Engineer: The target is the GST C-terminal domain of glutathione S-transferase omega-like 2 from Schizosaccharomyces pombe.

Target sequence: PSSLRTKIDELNDYFYDTVNNGVYKTGFATTAEAYEKNVRVVFQGLDRLEQVLKESKGPFLLGDHLTETDVRLYTTIVRFDPVYVQHFKCNIGTIRHNYPHINQWLKRLYWKHPAFHETTDFKHIKCHY

Starting minibinder: GEYDFYFEDLLGYSASQLEFFTDIMEDMKPDPPSPDEKEYFQDQFLSFQEYIEELRKDRGGYLSDELEEAYADATAAFDEVFGN

Predicted structure:
Amino acid sequence: PSSLRTKIDELNDYFYDTVNNGVYKTGFATTAEAYEKNVRVVFQGLDRLEQVLKESKGPFLLGDHLTETDVRLYTTIVRFDPVYVQHFKCNIGTIRHNYPHINQWLKRLYWKHPAFHETTDFKHIKCHY
Amino acid sequence: GEYDFYFEDLLGYSASQLEFFTDIMEDMKPDPPSPDEKEYFQDQFLSFQEYIEELRKDRGGYLSDELEEAYADATAAFDEVFGN
């Protein structure tokens, strides 16, 4: 559907810039000013993601259907607390403590949806980092 | 050095992962896993537990207060949900 596709594209672009790429912008910032700007953008992105999930009519960002937006965000969110909070100093808050709707979404994808089983290997995330 | 950098990150990473596993196991208490979910989660947790045991062995038997606490909490939750 073209209206759903437009929404998917808008959300993908927004979250790619703020969250997926934002953690790297924060981690590689070379000045305190750049770091503070970039880290705030990351958490603005997470605040919006939390609201999108809170308002969703189903288990995924856009309702009952798993979309590429969920898949792309999962790769960053599953690493957020164990990697980006500590290593990239994306540490204003954590998913587990500050974002209950994101946290529930993350847990559901991790253990209830086999599609994500191949993409998660916590034992090796650090080694390929 | 690169070794020192990865080791400290590894302790924090490991504690965070154990806390994530515990959070999931708390959800399992009111919502028991299906056989396939159980097999997947047990494999992931036990593999990660083995990884932590090897890390502890390499470091003389203790890692950090945070990691040891997270490990104990996760192990207790695992035993409650799956072990008895």

Analyst: All structures and binding outcomes here are predicted, not measured.

Engineer: What's the verdict on the binder mutations F5Y, L10V and P33L?

Analyst: Unfavourable, with weaker predicted binding. Leu33 settles against target Trp111, but positions 5 and 10 lose their faint contacts, and the binder's Asp31 loses its salt bridge to target Lys112. The starting design remains the reference.

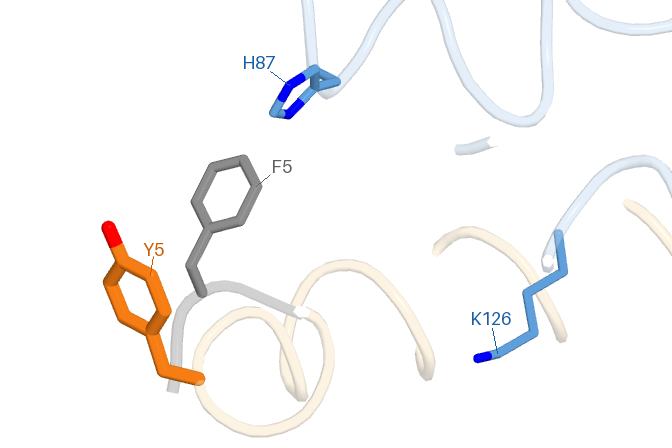
F5Y near target His87 and Lys126, with the old side chain gray, the new one orange and target residues blue. Only one of the repeated predictions is pictured each time, with dashes for its possible hydrogen bonds; the text follows the consensus of the predictions, so the two can differ.

Engineer: Suppose we introduce E37Q and Q44M in helix 2. What happens to binding?

Analyst: Predicted binding decreases sharply, and no reliable complex emerges. Removing the charge that pairs Glu37 with target Lys112 may contribute, though Met44 could also be responsible.

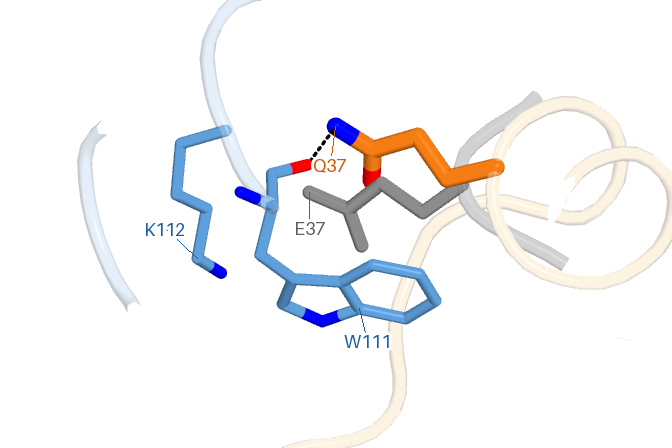
E37Q beside target Trp111 and Lys112.

Engineer: Quick check on D9L, F20Y and D31N: gain, loss, or wash?

Analyst: A large predicted loss, with the binder's placement uncertain. Leucine cannot keep Asp9's hydrogen bond to target His87, asparagine lacks Asp31's charge, and Tyr20 adds a hydroxyl where phenylalanine meets target Leu106, Lys107 and Tyr110.

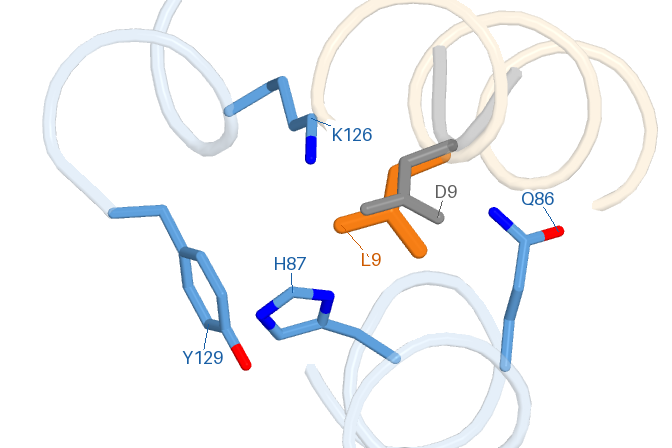
D9L overlaid on the reference pose, near target Gln86 and His87.

Engineer: Do M28R, E37D and F48Y increase affinity?

Analyst: No, predicted affinity falls steeply, without a dependable pose. In the reference, Met28 and Phe48 lie against target Trp111 and Phe122, rings that may prefer nonpolar partners. Asp37 also has less reach than glutamate.

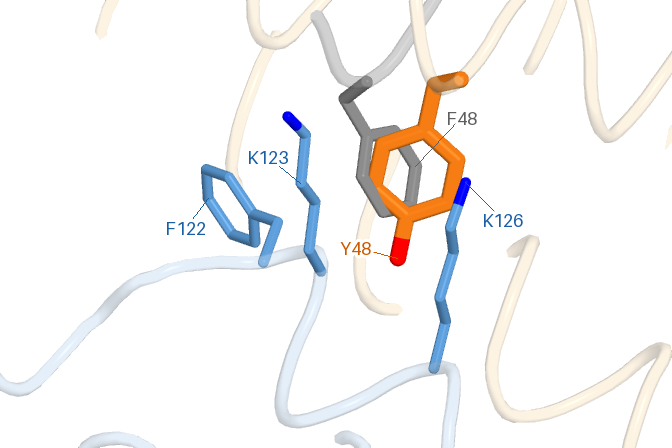
F48Y near target Phe122, Lys123 and Lys126.

Engineer: What's the verdict on F20L, D23H and E37S?

Analyst: Strongly unfavourable in the prediction, with no trustworthy docking. The mutations remove an aromatic ring and the acids that pair with target Lys107 and Lys112. Any of these could matter.

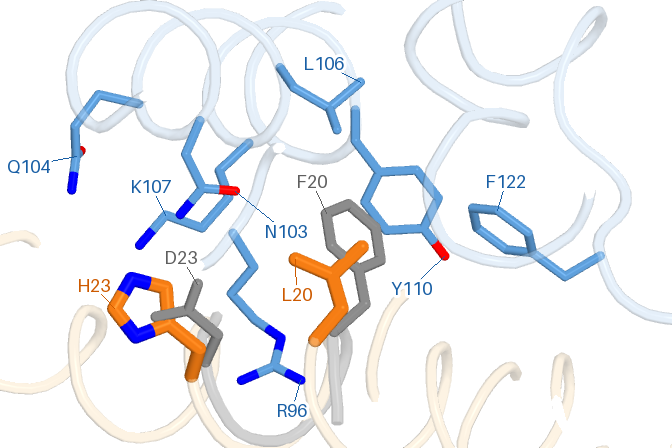
F20L and D23H overlaid on the reference pose, near target Arg96, Lys107 and Tyr110.

Engineer: What happens with Q17Y, D23S and Q44Y?

Analyst: Modelled binding drops greatly. Tyr44 gains hydrogen bonds to target Asp121 and the Phe122 backbone. However, Ser23 keeps only a hydrogen bond to target Lys107, and the salt bridges from positions 23 and 37 disappear, perhaps outweighing that gain.

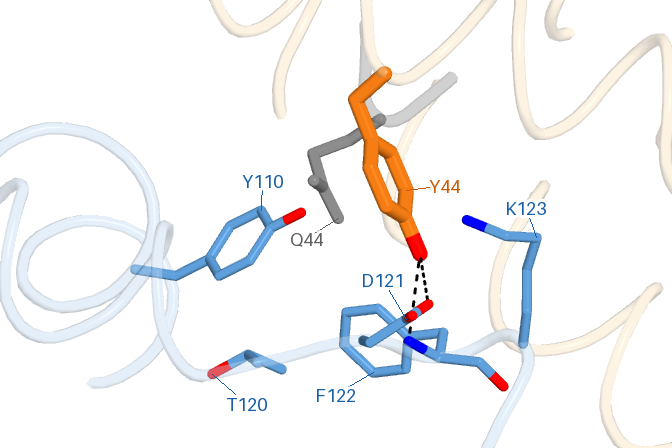
Q44Y near target Tyr110, Asp121 and Phe122.

Engineer: D27N with P33E: gain, loss, or wash?

Analyst: A heavy predicted loss, leaving the pose unresolved. Asn27 cannot form Asp27's salt bridge to target Lys107, and replacing proline may loosen the binder's loop.

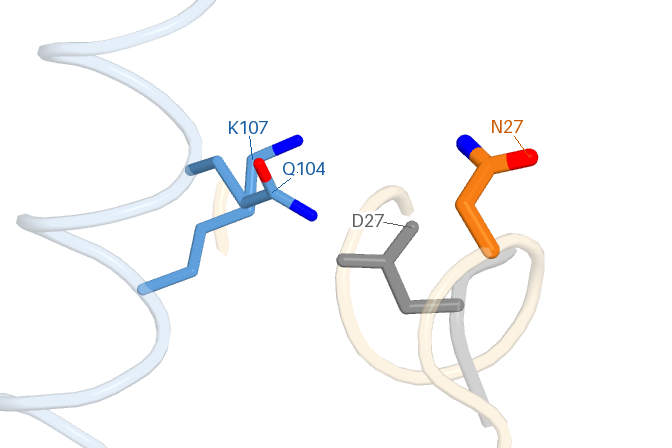
D27N beside target Gln104 and Lys107.

Engineer: Do G1S and I24V raise affinity?

Analyst: Yes, predicted affinity improves, and this becomes the reference. The smaller Val24 in helix 1 still touches target Lys107, Tyr110 and Trp111, while the binder's Gln44 gains hydrogen bonds to target Tyr110 and the Thr120 backbone. Ser1 makes no lasting contact, so valine may be letting the helices settle, though its effect isn't isolated.

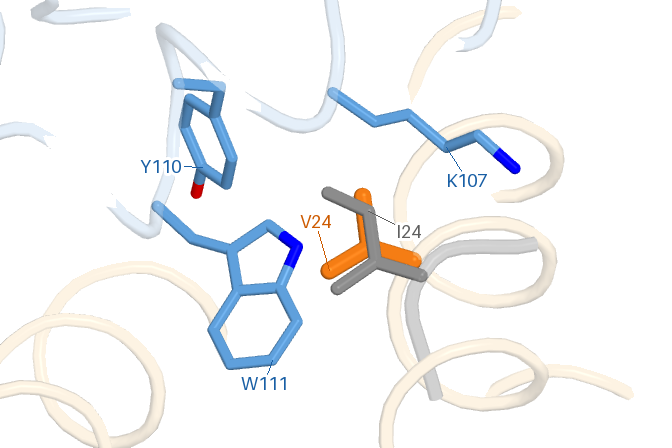
I24V against target Lys107, Tyr110 and Trp111.

Engineer: What's the verdict on L10E, D23S and E37W?

Analyst: Much weaker predicted binding, with no convincing pose. Asp23's charge is removed again, an acid replaces the leucine against target Lys126, and Trp37 may crowd target Trp111.

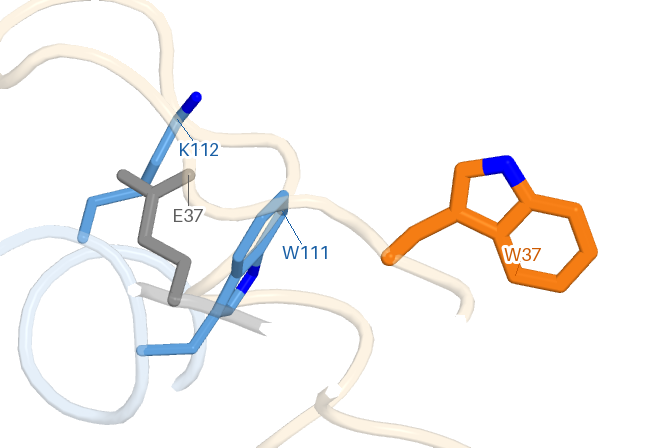
E37W overlaid on the reference pose, near target Trp111 and Lys112.

Engineer: What happens if we introduce G12Y, Y40G and S47Q?

Analyst: Predicted binding increases, and all three join the reference. Tyr12 rests on target Pro82 and Gln86, where glycine offered almost nothing. Gly40's backbone hydrogen-bonds to target His117, which the binder's Gln44 now also engages, possibly because removing the ring makes room. Position 47 still only grazes target Lys123.

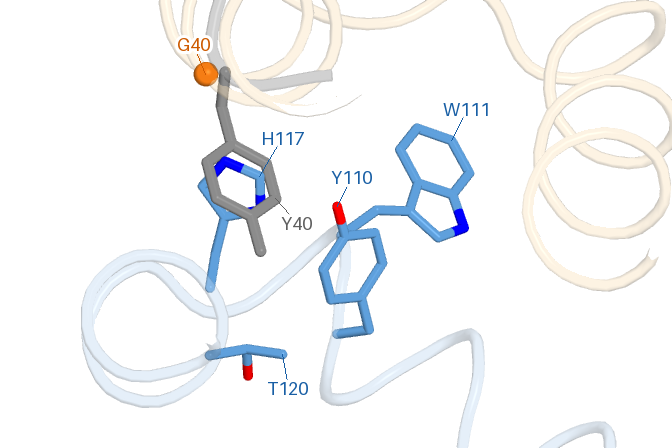
Y40G near target Tyr110 and His117.

Engineer: D36R and Y51F: gain, loss, or wash?

Analyst: A predicted wash, so neither is kept. Arg36 reaches target Pro114 and forms a salt bridge with target Glu118, while Phe51 adds contact with target Lys123. The contacts don't explain the lack of benefit.

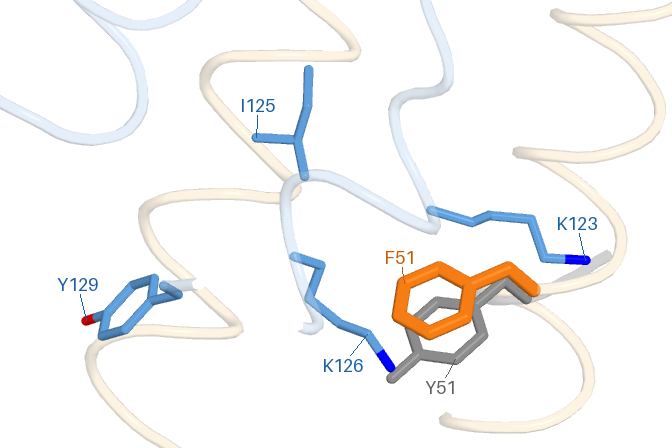
Y51F beside target Lys123 and Lys126.

Engineer: Do Q44D, Y51F and Y62R improve affinity?

Analyst: No, computed affinity is about unchanged, and the reference stands. Asp44 hydrogen-bonds to target Tyr110 and His117, perhaps offsetting glutamine's lost packing and backbone bonds. Neither Phe51 nor Arg62 holds a contact.

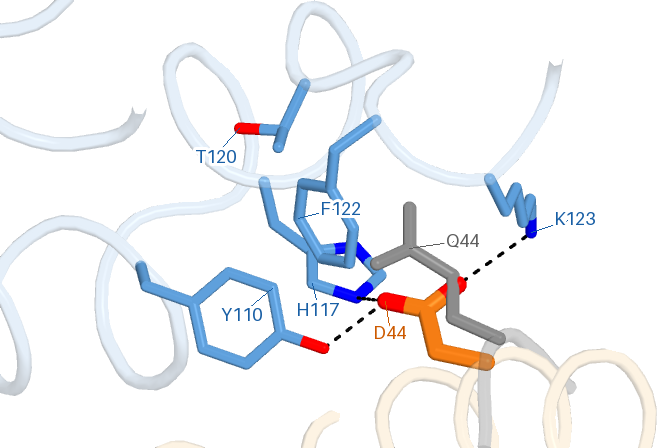
Q44D near target Tyr110, His117 and Thr120.

Engineer: What's the verdict on D43R and E50D?

Analyst: Neutral for predicted binding, so the reference stays. Neither helix 2 position engages the target before or after.

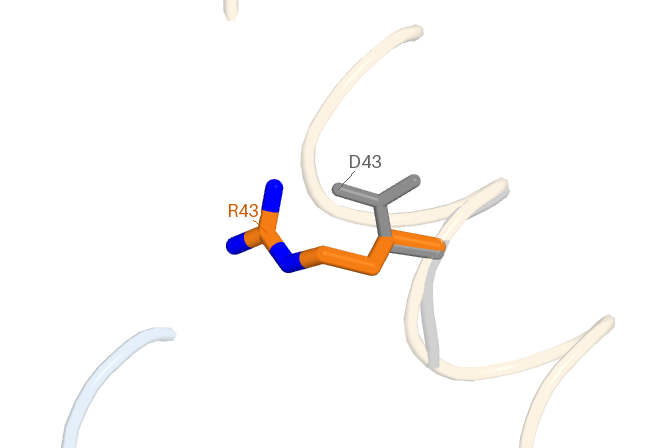
D43R, with no target residue close enough to draw.

Engineer: What happens with F41W, Q44N and D58L?

Analyst: Predicted binding decreases sharply. Trp41 adds contact with target Trp111, but position 41 loses its backbone hydrogen bond to target His117. The shorter Asn44 also misses the target backbone at His117 and Thr120, suggesting that extra bulk cannot replace those bonds. Leu58 stays out of contact.

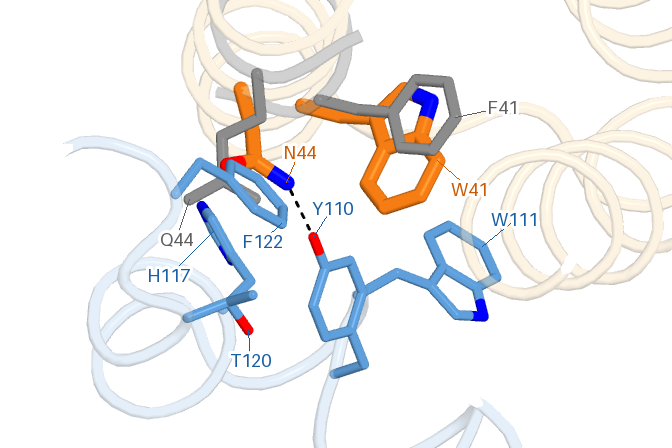
Q44N and F41W near target Tyr110, Trp111 and His117.

Engineer: F5D, L10M and F41Y: gain, loss, or wash?

Analyst: A large computed loss. Tyr41 hydrogen-bonds to the backbone of target Trp111, but the binder shifts, and positions 5 and 10 let go of target Ile125. Either the added hydroxyl or the lost hydrophobic contact might drive that shift.

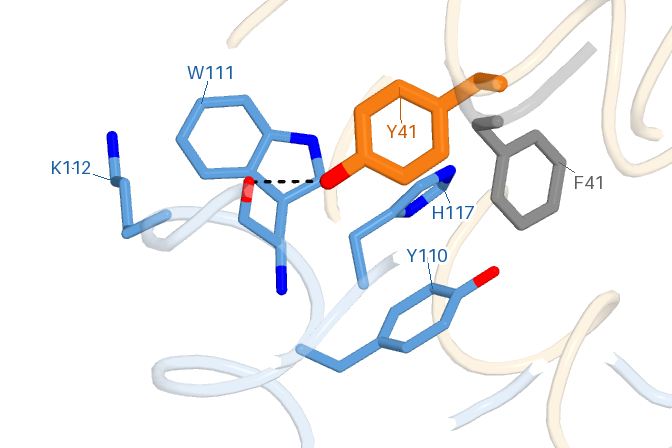
F41Y near target Tyr110, Trp111 and His117.

Engineer: Are P33Y and Q47L a gain in affinity?

Analyst: No, they reduce predicted affinity. Tyr33 keeps contact with target Trp111. Leu47 reaches target Phe122, but the binder's Gln17 and Phe21 lose that ring, as though the new contact displaces existing ones.

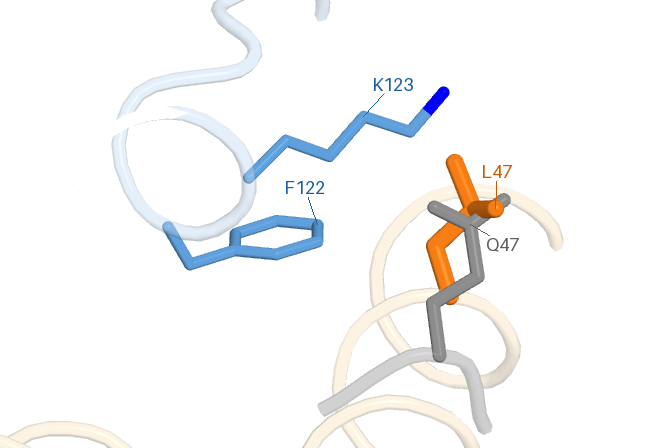
Q47L beside target Phe122 and Lys123.

Engineer: What's the verdict on Q17V, D36R and D43R?

Analyst: Favourable: predicted binding improves, making this the reference. Val17 gives target Phe122 a nonpolar neighbour in place of an amide, and the binder's Tyr13 also packs there. Arg36 pairs with target Glu118, while Arg43 stays free. Both arginines appear in earlier neutral designs, which points toward valine without isolating it.

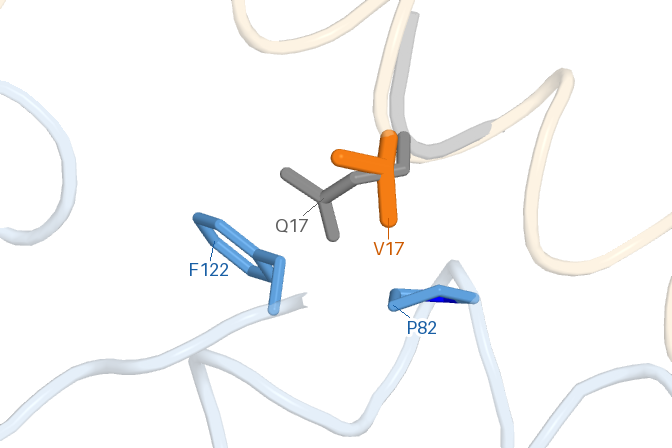
Q17V near target Pro82 and Phe122.

Engineer: What happens to binding with Y12F, F21L and E37R?

Analyst: It is predicted to fall substantially. Phe12 lacks the hydroxyl that bonds to the backbone of target Asp81, and Leu21 offers its partners a smaller surface. Arg37 gains contacts but puts positive charge beside target Lys112, which may be costly.

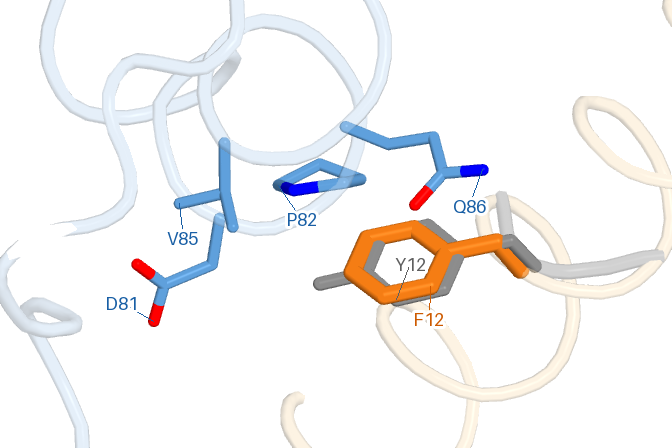
Y12F near target Asp81, Pro82, Val85 and Gln86.

Engineer: Y13V and Y51Q: gain, loss, or wash?

Analyst: A predicted loss. Val13 retains target Pro82 and Lys126 but loses Val83, Ile125 and Phe122, including the backbone hydrogen bond, probably because it is too short. Gln51 also gives up contact with target Lys126.

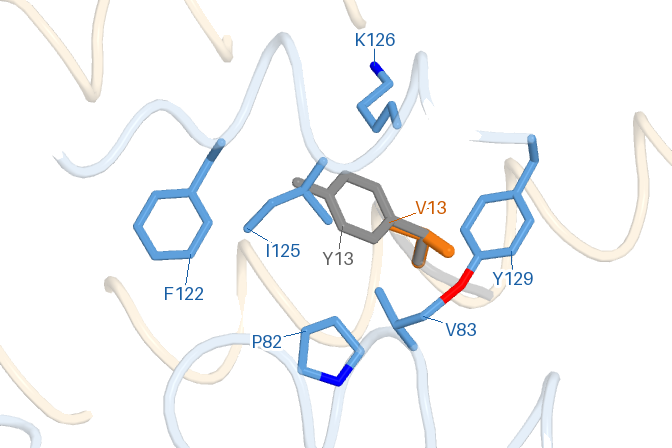
Y13V near target Pro82, Val83, Phe122 and Ile125.

Engineer: Which design comes out best overall?

Analyst: The one carrying G1S, G12Y, Q17V, I24V, D36R, Y40G, D43R and S47Q. It is predicted to bind far better than the start, with a confidently modelled interface.

Its sequence: SEYDFYFEDLLYYSASVLEFFTDVMEDMKPDPPSPREKEGFQRQFLQFQEYIEELRKDRGGYLSDELEEAYADATAAFDEVFGN

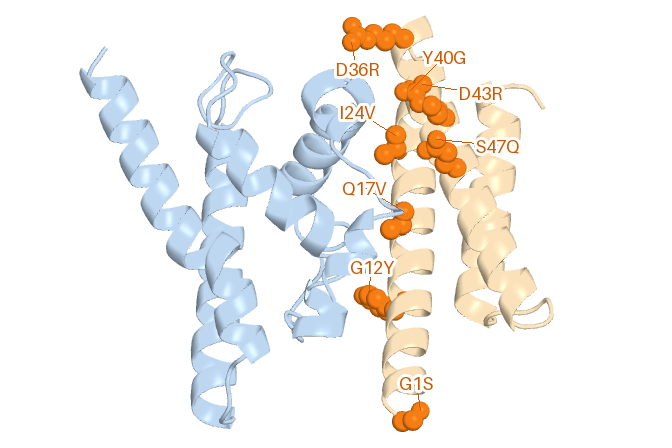
The final complex, with the target pale blue, the binder pale orange and mutated side chains as orange spheres.

Engineer: What does this target want from a binder?

Analyst: The predictions favour a hydrophobic face on helix 1. Tyrosines at 12 and 13 cover target Pro82 and bond to the target backbone. Phe20 and Phe21, with compact valines at 17 and 24 and Met28, cover target Tyr110, Trp111 and Phe122. Acids at 19, 23, 27 and 31 border that face, meeting target Arg96, Lys107 and Lys112.

On helix 2, they favour glycine at 40 beside target His117, phenylalanines at 41 and 48, and a glutamine at 44 that reaches the target backbone, although aspartate appears tolerated.

They disfavour designs that remove the acids at 23, 27 or 37, shrink the aromatics at 13, 20 or 21, or enlarge Phe41. These mutations all come in groups, so each individual preference is an inference.